# Side-chain changes in a minibinder against an MSMEG_0570 family protein

The target is a bacterial MSMEG_0570 family protein: MPETHMEIRWPDQSTESCYSPSTVIGEYLQAGKDYPLAEFVERCDQALNEASERVRKKYGYACSAASDQNEHIKRQAAKQPAGQVNVLRIHS

The starting binder has 90 residues: SRRKFITMVEYLMHLAHHPYTRQELRNFRRMMRRVPPESRDERRLHNLMDRLVRKMERGRFTERDKRRFQREIDRFERRNPGYKFDFSDP

Predicted complex (target, then binder):
């Protein structure tokens, strides 16, 4: 039952752990890489939607936690100055 | 049915090891209403799952509860060889 966490640093230098219900997030984002803020948000949206769809296919319900994480990322990104998001680690 | 019961157990194990939401717990309760137990062994596990969901709803679900759930699943599988649970990454 692996859950996946992605550790990031926002342009304002704050850090947080982002949850994904599937390892698929590693197909969209790479540890040790920096992304422009808008690109980071788009890649997270794609990854979390795919992860949620995998959950829905297996259990019959989309992953609300993935949706909540996605909305949180969008909300945080809207508060950030221009800059890069650093993906520090991805682990399961 | 057997397949639906298996999916229900797999889903609660997924929720137990992931950050679950209130919506997911509501969805799980809906699934439980649609998948009644069909044997004494299924009823035992179903009753445990109901108690675990209550603890999740109240913020009282612990690592000890996860271990109990796994032990009861292991017991179920030993007693019911036609059931096979898959807890791998979705």
């Amino acid at each position: 039952m692996p859950e996946t966490h992605m550790e990031i640093r926002w342009p304002d230098q704050s850090t947080e752990s982002c949850y994904s219900p599937s390892t698929v997030i590693g197909e969209y984002l790479q540890a040790g890489k920096d992304y422009p803020l808008a690109e980071f948000v788009e890649r997270c949206d794609q990854a979390l939607n795919e992860a949620s769809e995998r959950v829905r296919k297996k259990y019959g319900y989309a992953c609300s936690a993935a949706s909540d994480q996605n909305e949180h990322i969008k909300r945080q990104a809207a508060k950030q100055p221009a800059g890069q998001v650093n993906v520090l680690r991805i682990h399961s | 049915s057997r397949r639906k019961f298996i999916t229900m157990v797999e889903y609660l194990m997924h929720l137990a090891h992931h950050p679950y939401t209130r919506q997911e717990l509501r969805n799980f309760r809906r699934m439980m209403r649609r998948v009644p137990p069909e044997s004494r062994d299924e009823r035992r596990l179903h009753n445990l799952m109901d108690r675990l969901v209550r603890k999740m709803e109240r913020g009282r679900f612990t690592e000890r509860d996860k271990r109990r759930f796994q032990r009861e699943i292991d017991r179920f599988e030993r007693r019911n060889p036609g059931y096979k649970f898959d807890f791998s990454d979705p």

The site comprises the target's N-terminus (M1 to H5), the stretch from Y19 to T23, and a largely helical region from R54 to Q69, with Y61 in a loop. Nothing is measured in a lab: structures and outcomes alike are computed. Each mutant is built on and compared with the reference, the best design so far, initially the starting binder.

## 1. P19Q

Binder loop residue P19 rests on target Y19. The change is predicted to be neutral for binding. Q19 keeps that contact and adds a backbone hydrogen bond to target E3, perhaps offset by bonds lost elsewhere, including binder H18's to Y19.

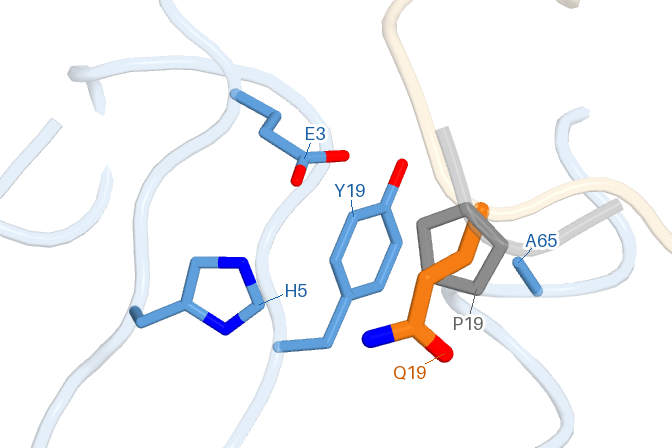
P19Q, with the old side chain gray, the new one orange, and target E3, H5, Y19 and A65 blue. The close-ups each come from a single predicted structure, whose polar contacts are dashed; only those that persist from model to model count as bonds in the text.

## 2. N27L

N27, in binder helix 2, lies against target Y61 and hydrogen-bonds to it through the backbone. The computed verdict is detrimental. L27 keeps the packing but not the bond, so leucine may shift how the helix meets Y61.

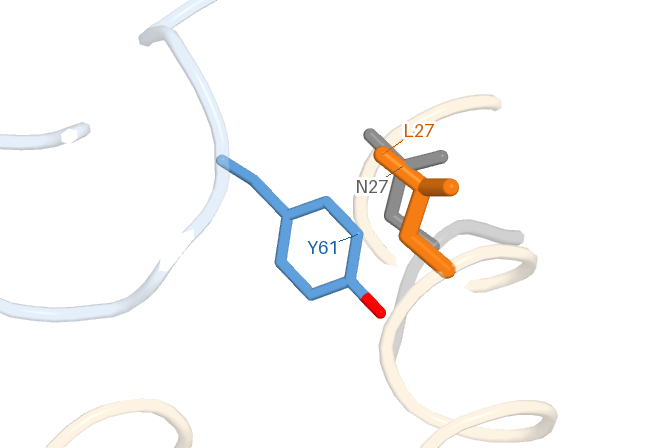
N27L beside target Y61.

## 3. H17N+P90I

H17, in binder helix 1, touches target M1; the terminal P90 contacts target S22, R54, V55 and K58. Together, the changes leave predicted binding about level. N17 only grazes the target, while I90 meets V55 and K58 and bonds to R54 through its backbone, plausibly standing in for proline.

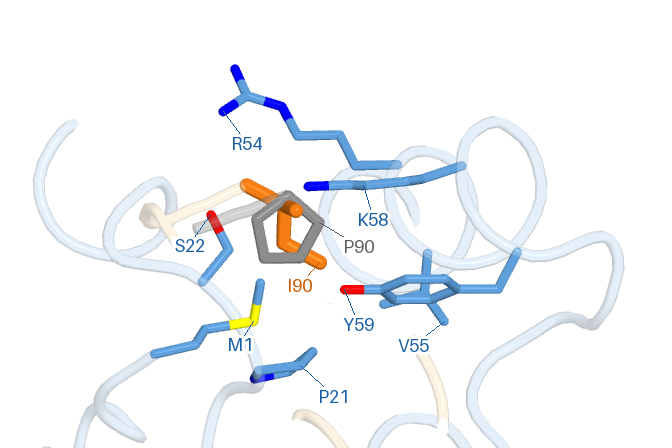
P90I among target S22, R54, V55 and K58.

## 4. P19R+G82E

Binder P19 touches target Y19, while loop residue G82 has no lasting contact. This mutant is modelled to engage the target about as tightly as the reference. R19 adds backbone bonds to target E3 and Y19 and reaches A65, but bonds lost elsewhere may cancel the gain. E82 stays off the interface.

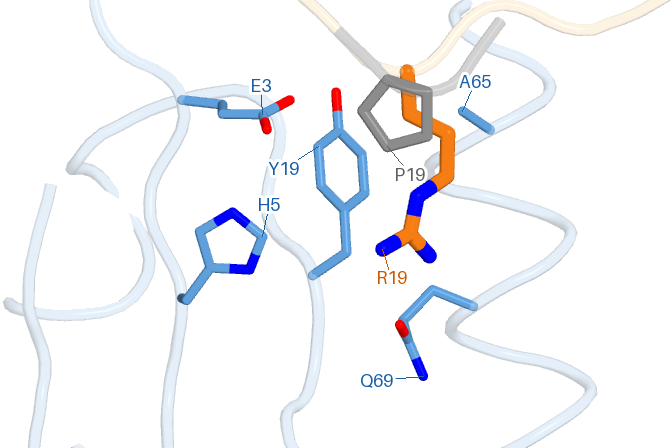
P19R with target E3, Y19, A65 and Q69.

## 5. R34E+D89A

R34, in binder helix 2, grazes target Y61; D89, in the tail, touches target P2 and hydrogen-bonds to S22 and T23. Binding is expected to be on par with the reference. E34 remains peripheral and A89 gives up the bonds, suggesting that they contribute little here.

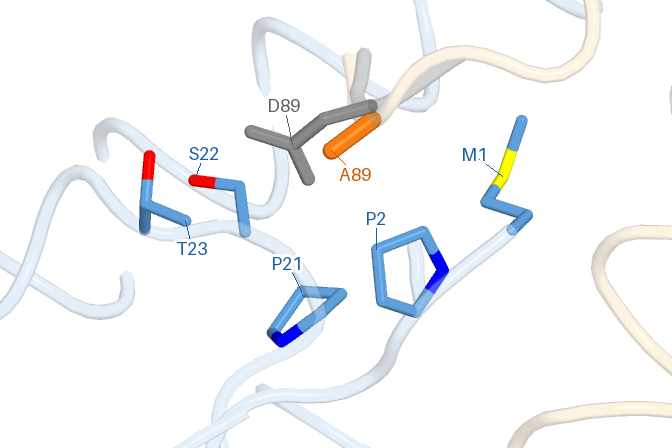
D89A near target M1, P2, S22 and T23.

## 6. P19K

Lysine replaces the binder proline lying on target Y19. The predicted effect is neutral. K19 retains Y19, reaches target A65 and bonds to E3 through its backbone. As with glutamine and arginine, binder H18 loses its bond to Y19, a possible trade-off.

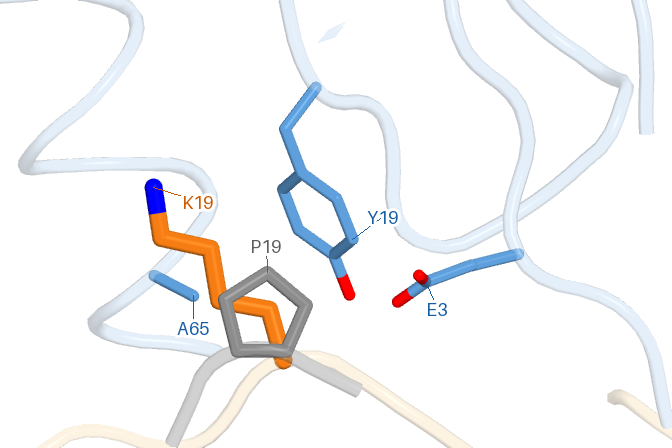
P19K with target E3, Y19 and A65.

## 7. Y11T+F87S

Y11, in binder helix 1, contacts target Y59 and Y61; tail residue F87 holds target M1 through packing and a backbone bond. The pair is computed to be strongly detrimental. T11 still meets both tyrosines, but S87 only brushes M1, and binder T7 and N27 lose packing. Removing aromatic bulk probably loosens the interface, though neither change is isolated.

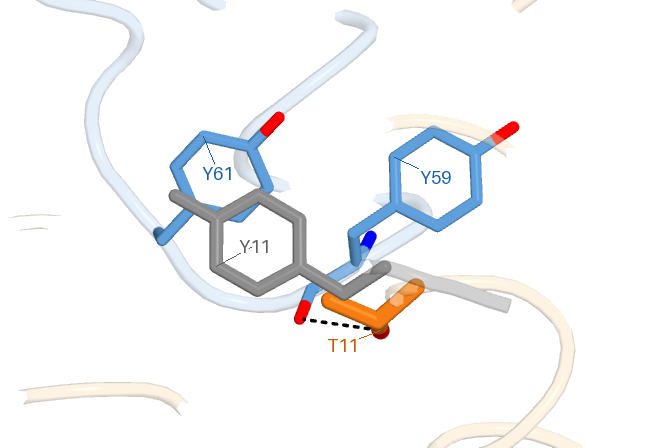
Y11T beside target Y59 and Y61.

## 8. P90F

Binder P90 sits against target R54, V55 and K58, its backbone bonded to S22. Phenylalanine pushes predicted binding downward. F90 finds no stable contact, and the tail rearranges. Since isoleucine is tolerated in mutant 3, the aromatic ring may be too large.

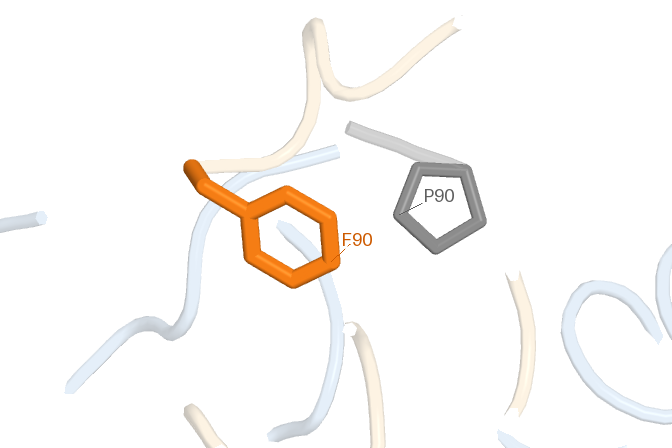
P90F, with the old binder laid onto the new pose and no target residue near enough to draw.

## 9. E24W+N27Y

In binder helix 2, E24 touches target S64 and hydrogen-bonds to its backbone, while N27 meets target Y61. The binder bearing both changes is predicted to engage far less tightly than the reference. It cannot be placed reliably, so crowding by the large rings is only a conjecture.

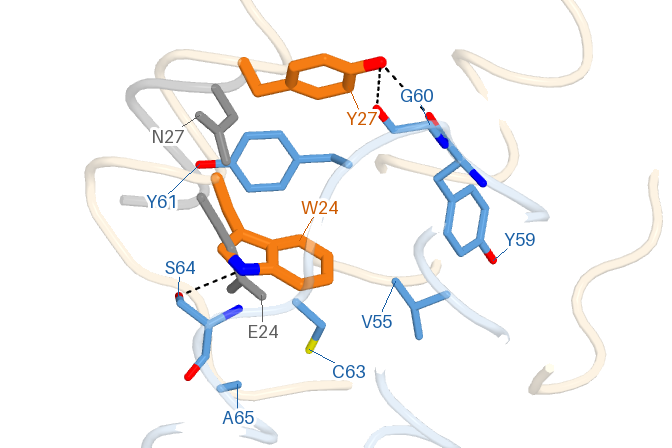
E24W+N27Y with target Y59, Y61, S64 and A65.

## 10. N27V

Valine replaces binder N27, a neighbour of target Y61. Weaker binding than the reference is expected. Like leucine, V27 keeps the packing and loses the backbone bond; binder Y11 also leaves Y61. Aliphatic side chains here seem to seat that tyrosine less well than asparagine does.

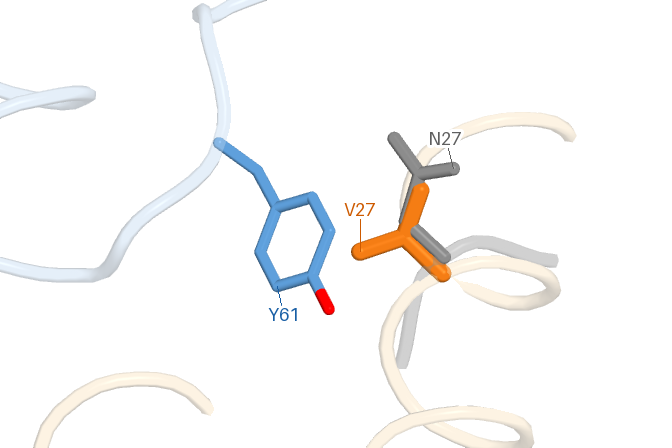
N27V beside target Y61.

## 11. H17N+H18Q

Binder H17 touches target M1; loop residue H18 nestles among target E3, Y19 and P21, bonding to Y19 and the P2 backbone. The pair is predicted to destabilize binding. N17 gains a bond to M1, but Q18 retains only Y19. Losing the H18 ring's packing is a plausible cause, though not tested alone here.

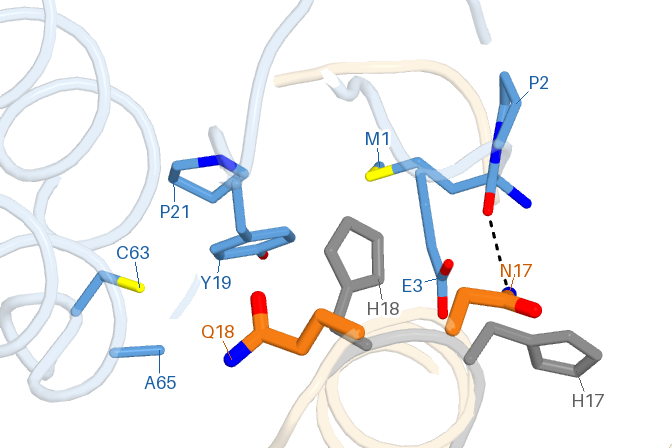
H17N+H18Q among target M1, P2, E3, Y19 and P21.

## 12. H18N+F87L

Binder H18 bridges the target's N-terminus and Y19, and binder F87 lies on target M1. The modelled verdict is detrimental. N18 keeps only Y19, while L87 touches M1 without the backbone bond. Again an amide appears to fill histidine's space poorly, although F87L may contribute.

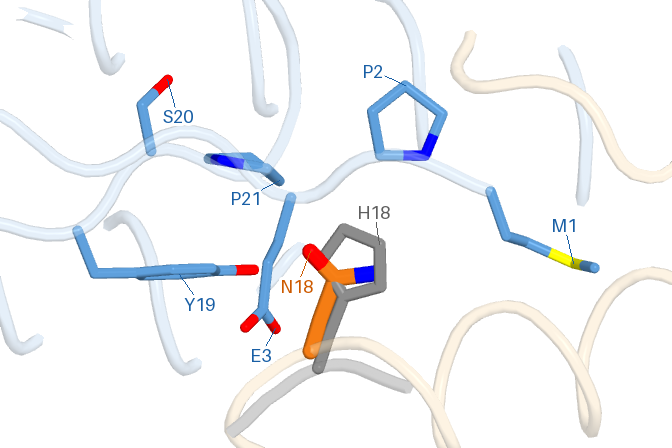
H18N with target P2, E3, Y19 and P21.

## 13. E24V

Binder E24 hydrogen-bonds to the backbone of target S64. Valine sends predicted binding sharply downward. No dependable pose emerges, so contacts cannot explain the drop; a short, β-branched side chain may lack reach or suit the helix poorly.

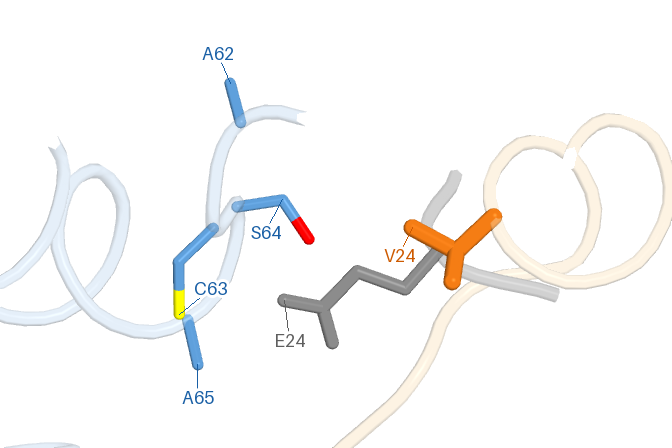
E24V near target C63, S64 and A65.

## 14. H14I

H14, in binder helix 1, leans on target Y59. The mutant is modelled to engage far less tightly than the reference. Its placement is uncertain, but branched isoleucine may be a poor substitute for a flat ring against tyrosine.

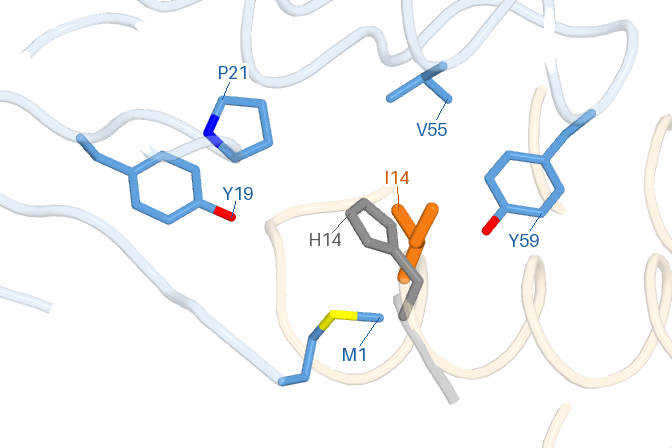
H14I with target M1, P21, V55 and Y59.

## 15. H14F

Phenylalanine replaces the same binder histidine beside target Y59. Stronger binding is expected, and this mutant becomes the reference. F14 keeps Y59 and adds target M1, P21 and V55. This nonpolar patch apparently suits a flat hydrophobic ring; the isoleucine result suggests hydrophobicity alone is insufficient.

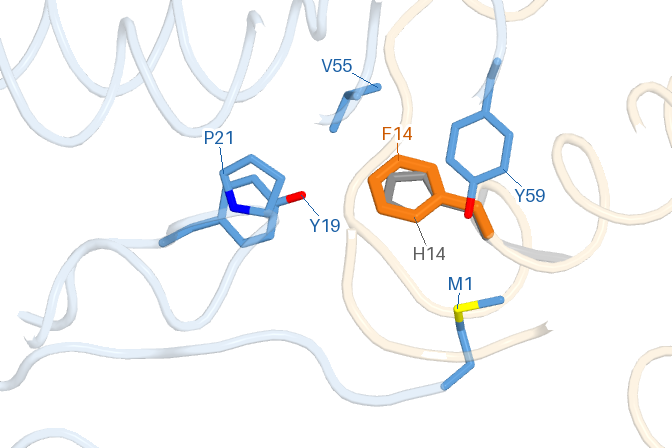
H14F with target M1, P21, V55 and Y59.

## 16. H18W

Binder H18 now contacts target E3, Y19 and P21, with a hydrogen bond to Y19. The change is predicted to be strongly destabilizing for binding. W18 adds target S20 but loses the bond, while binder F87 leaves target M1 and binder D86 loses its salt bridge to target K58. The larger ring probably disturbs the surrounding fit.

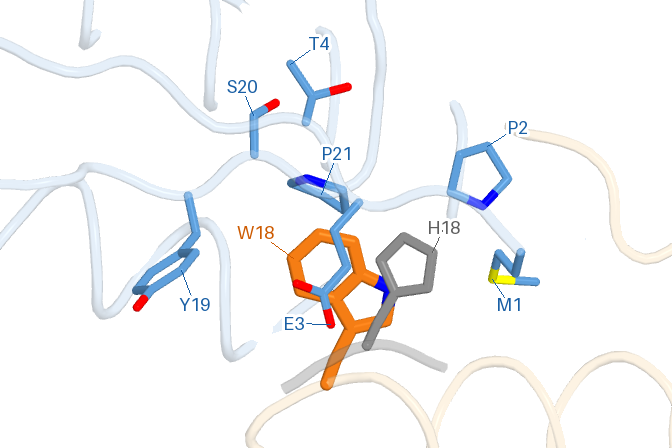
H18W among target E3, Y19, S20 and P21.

## 17. D89N

Binder D89 lies against target S22 and T23, hydrogen-bonding to the latter. The change is computed to be inconsequential. N89 instead touches target M1 and bonds to the P2 backbone, suggesting that this tail position can exchange partners cheaply.

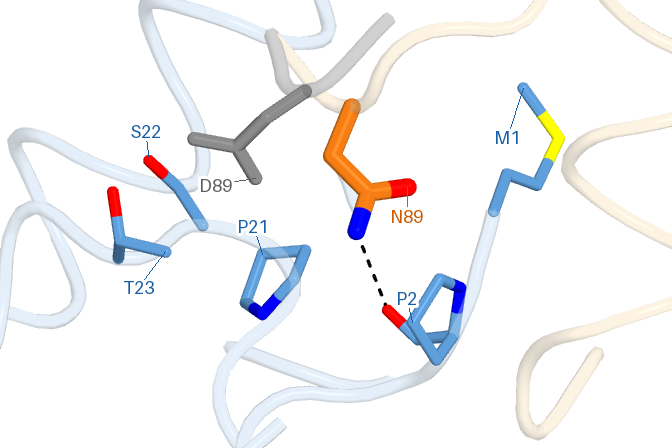
D89N near target M1, P2, S22 and T23.

## 18. E24M

Methionine replaces binder E24, which bonds to target S64. Predicted binding moves upward, and E24M joins H14F in the reference. M24 rests on target A65, while binder T21 gains a hydrogen bond to S64. Given the results with valine and, in a pair, tryptophan, a long flexible chain may matter more than charge.

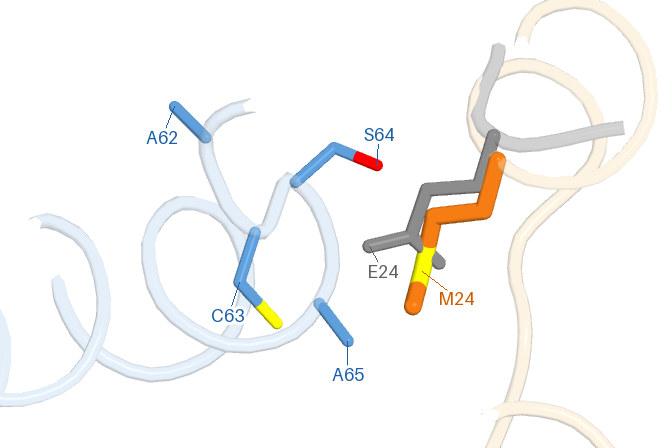
E24M near target C63, S64 and A65.

## 19. P19R+D89E

Binder P19 touches target Y19, and binder D89 bonds to target S22 and T23. The mutant is predicted to engage more tightly than the reference and replaces it. R19 keeps Y19, adds target A65 and hydrogen-bonds to Q69 and, through its backbone, E3. E89 retains the T23 bonds, while binder P90 gains target K58 and Y59. Longer reach may help at either position, but neither change is isolated, and the earlier P19R+G82E is neutral.

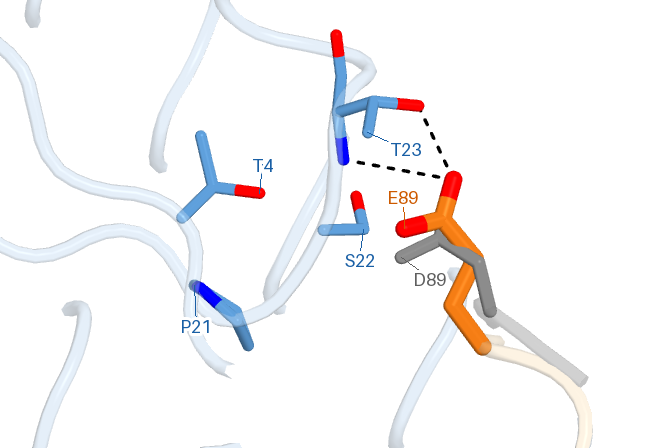
D89E with target T4, P21, S22 and T23.

## The final design and what the target favors

The best design carries H14F+P19R+E24M+D89E, with a confidently modelled interface and far better predicted binding than the start: SRRKFITMVEYLMFLAHHRYTRQMLRNFRRMMRRVPPESRDERRLHNLMDRLVRKMERGRFTERDKRRFQREIDRFERRNPGYKFDFSEP

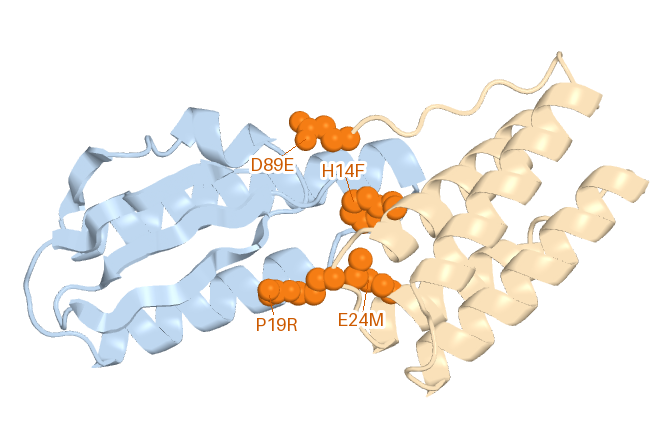
The final complex, with the target pale blue, the binder pale orange and the changed side chains as orange spheres.

The predictions favor phenylalanine at binder position 14, against target M1, P21, V55 and Y59, and histidine at 18, whose compact ring both packs and hydrogen-bonds to target Y19. In binder helix 2, they favor flexible methionine at 24 beside target A65, and asparagine at 27 beside target Y61. Binder Y11 and F87 are best kept aromatic, on evidence from paired changes, and position 90 modest in size and nonpolar. Binder positions 19 and 89 are tolerant, with arginine and glutamate favored together.

The predictions disfavor β-branched replacements at binder positions 14 and 24, aliphatic residues at 27, phenylalanine at 90, and tryptophan or, less certainly, amides at 18.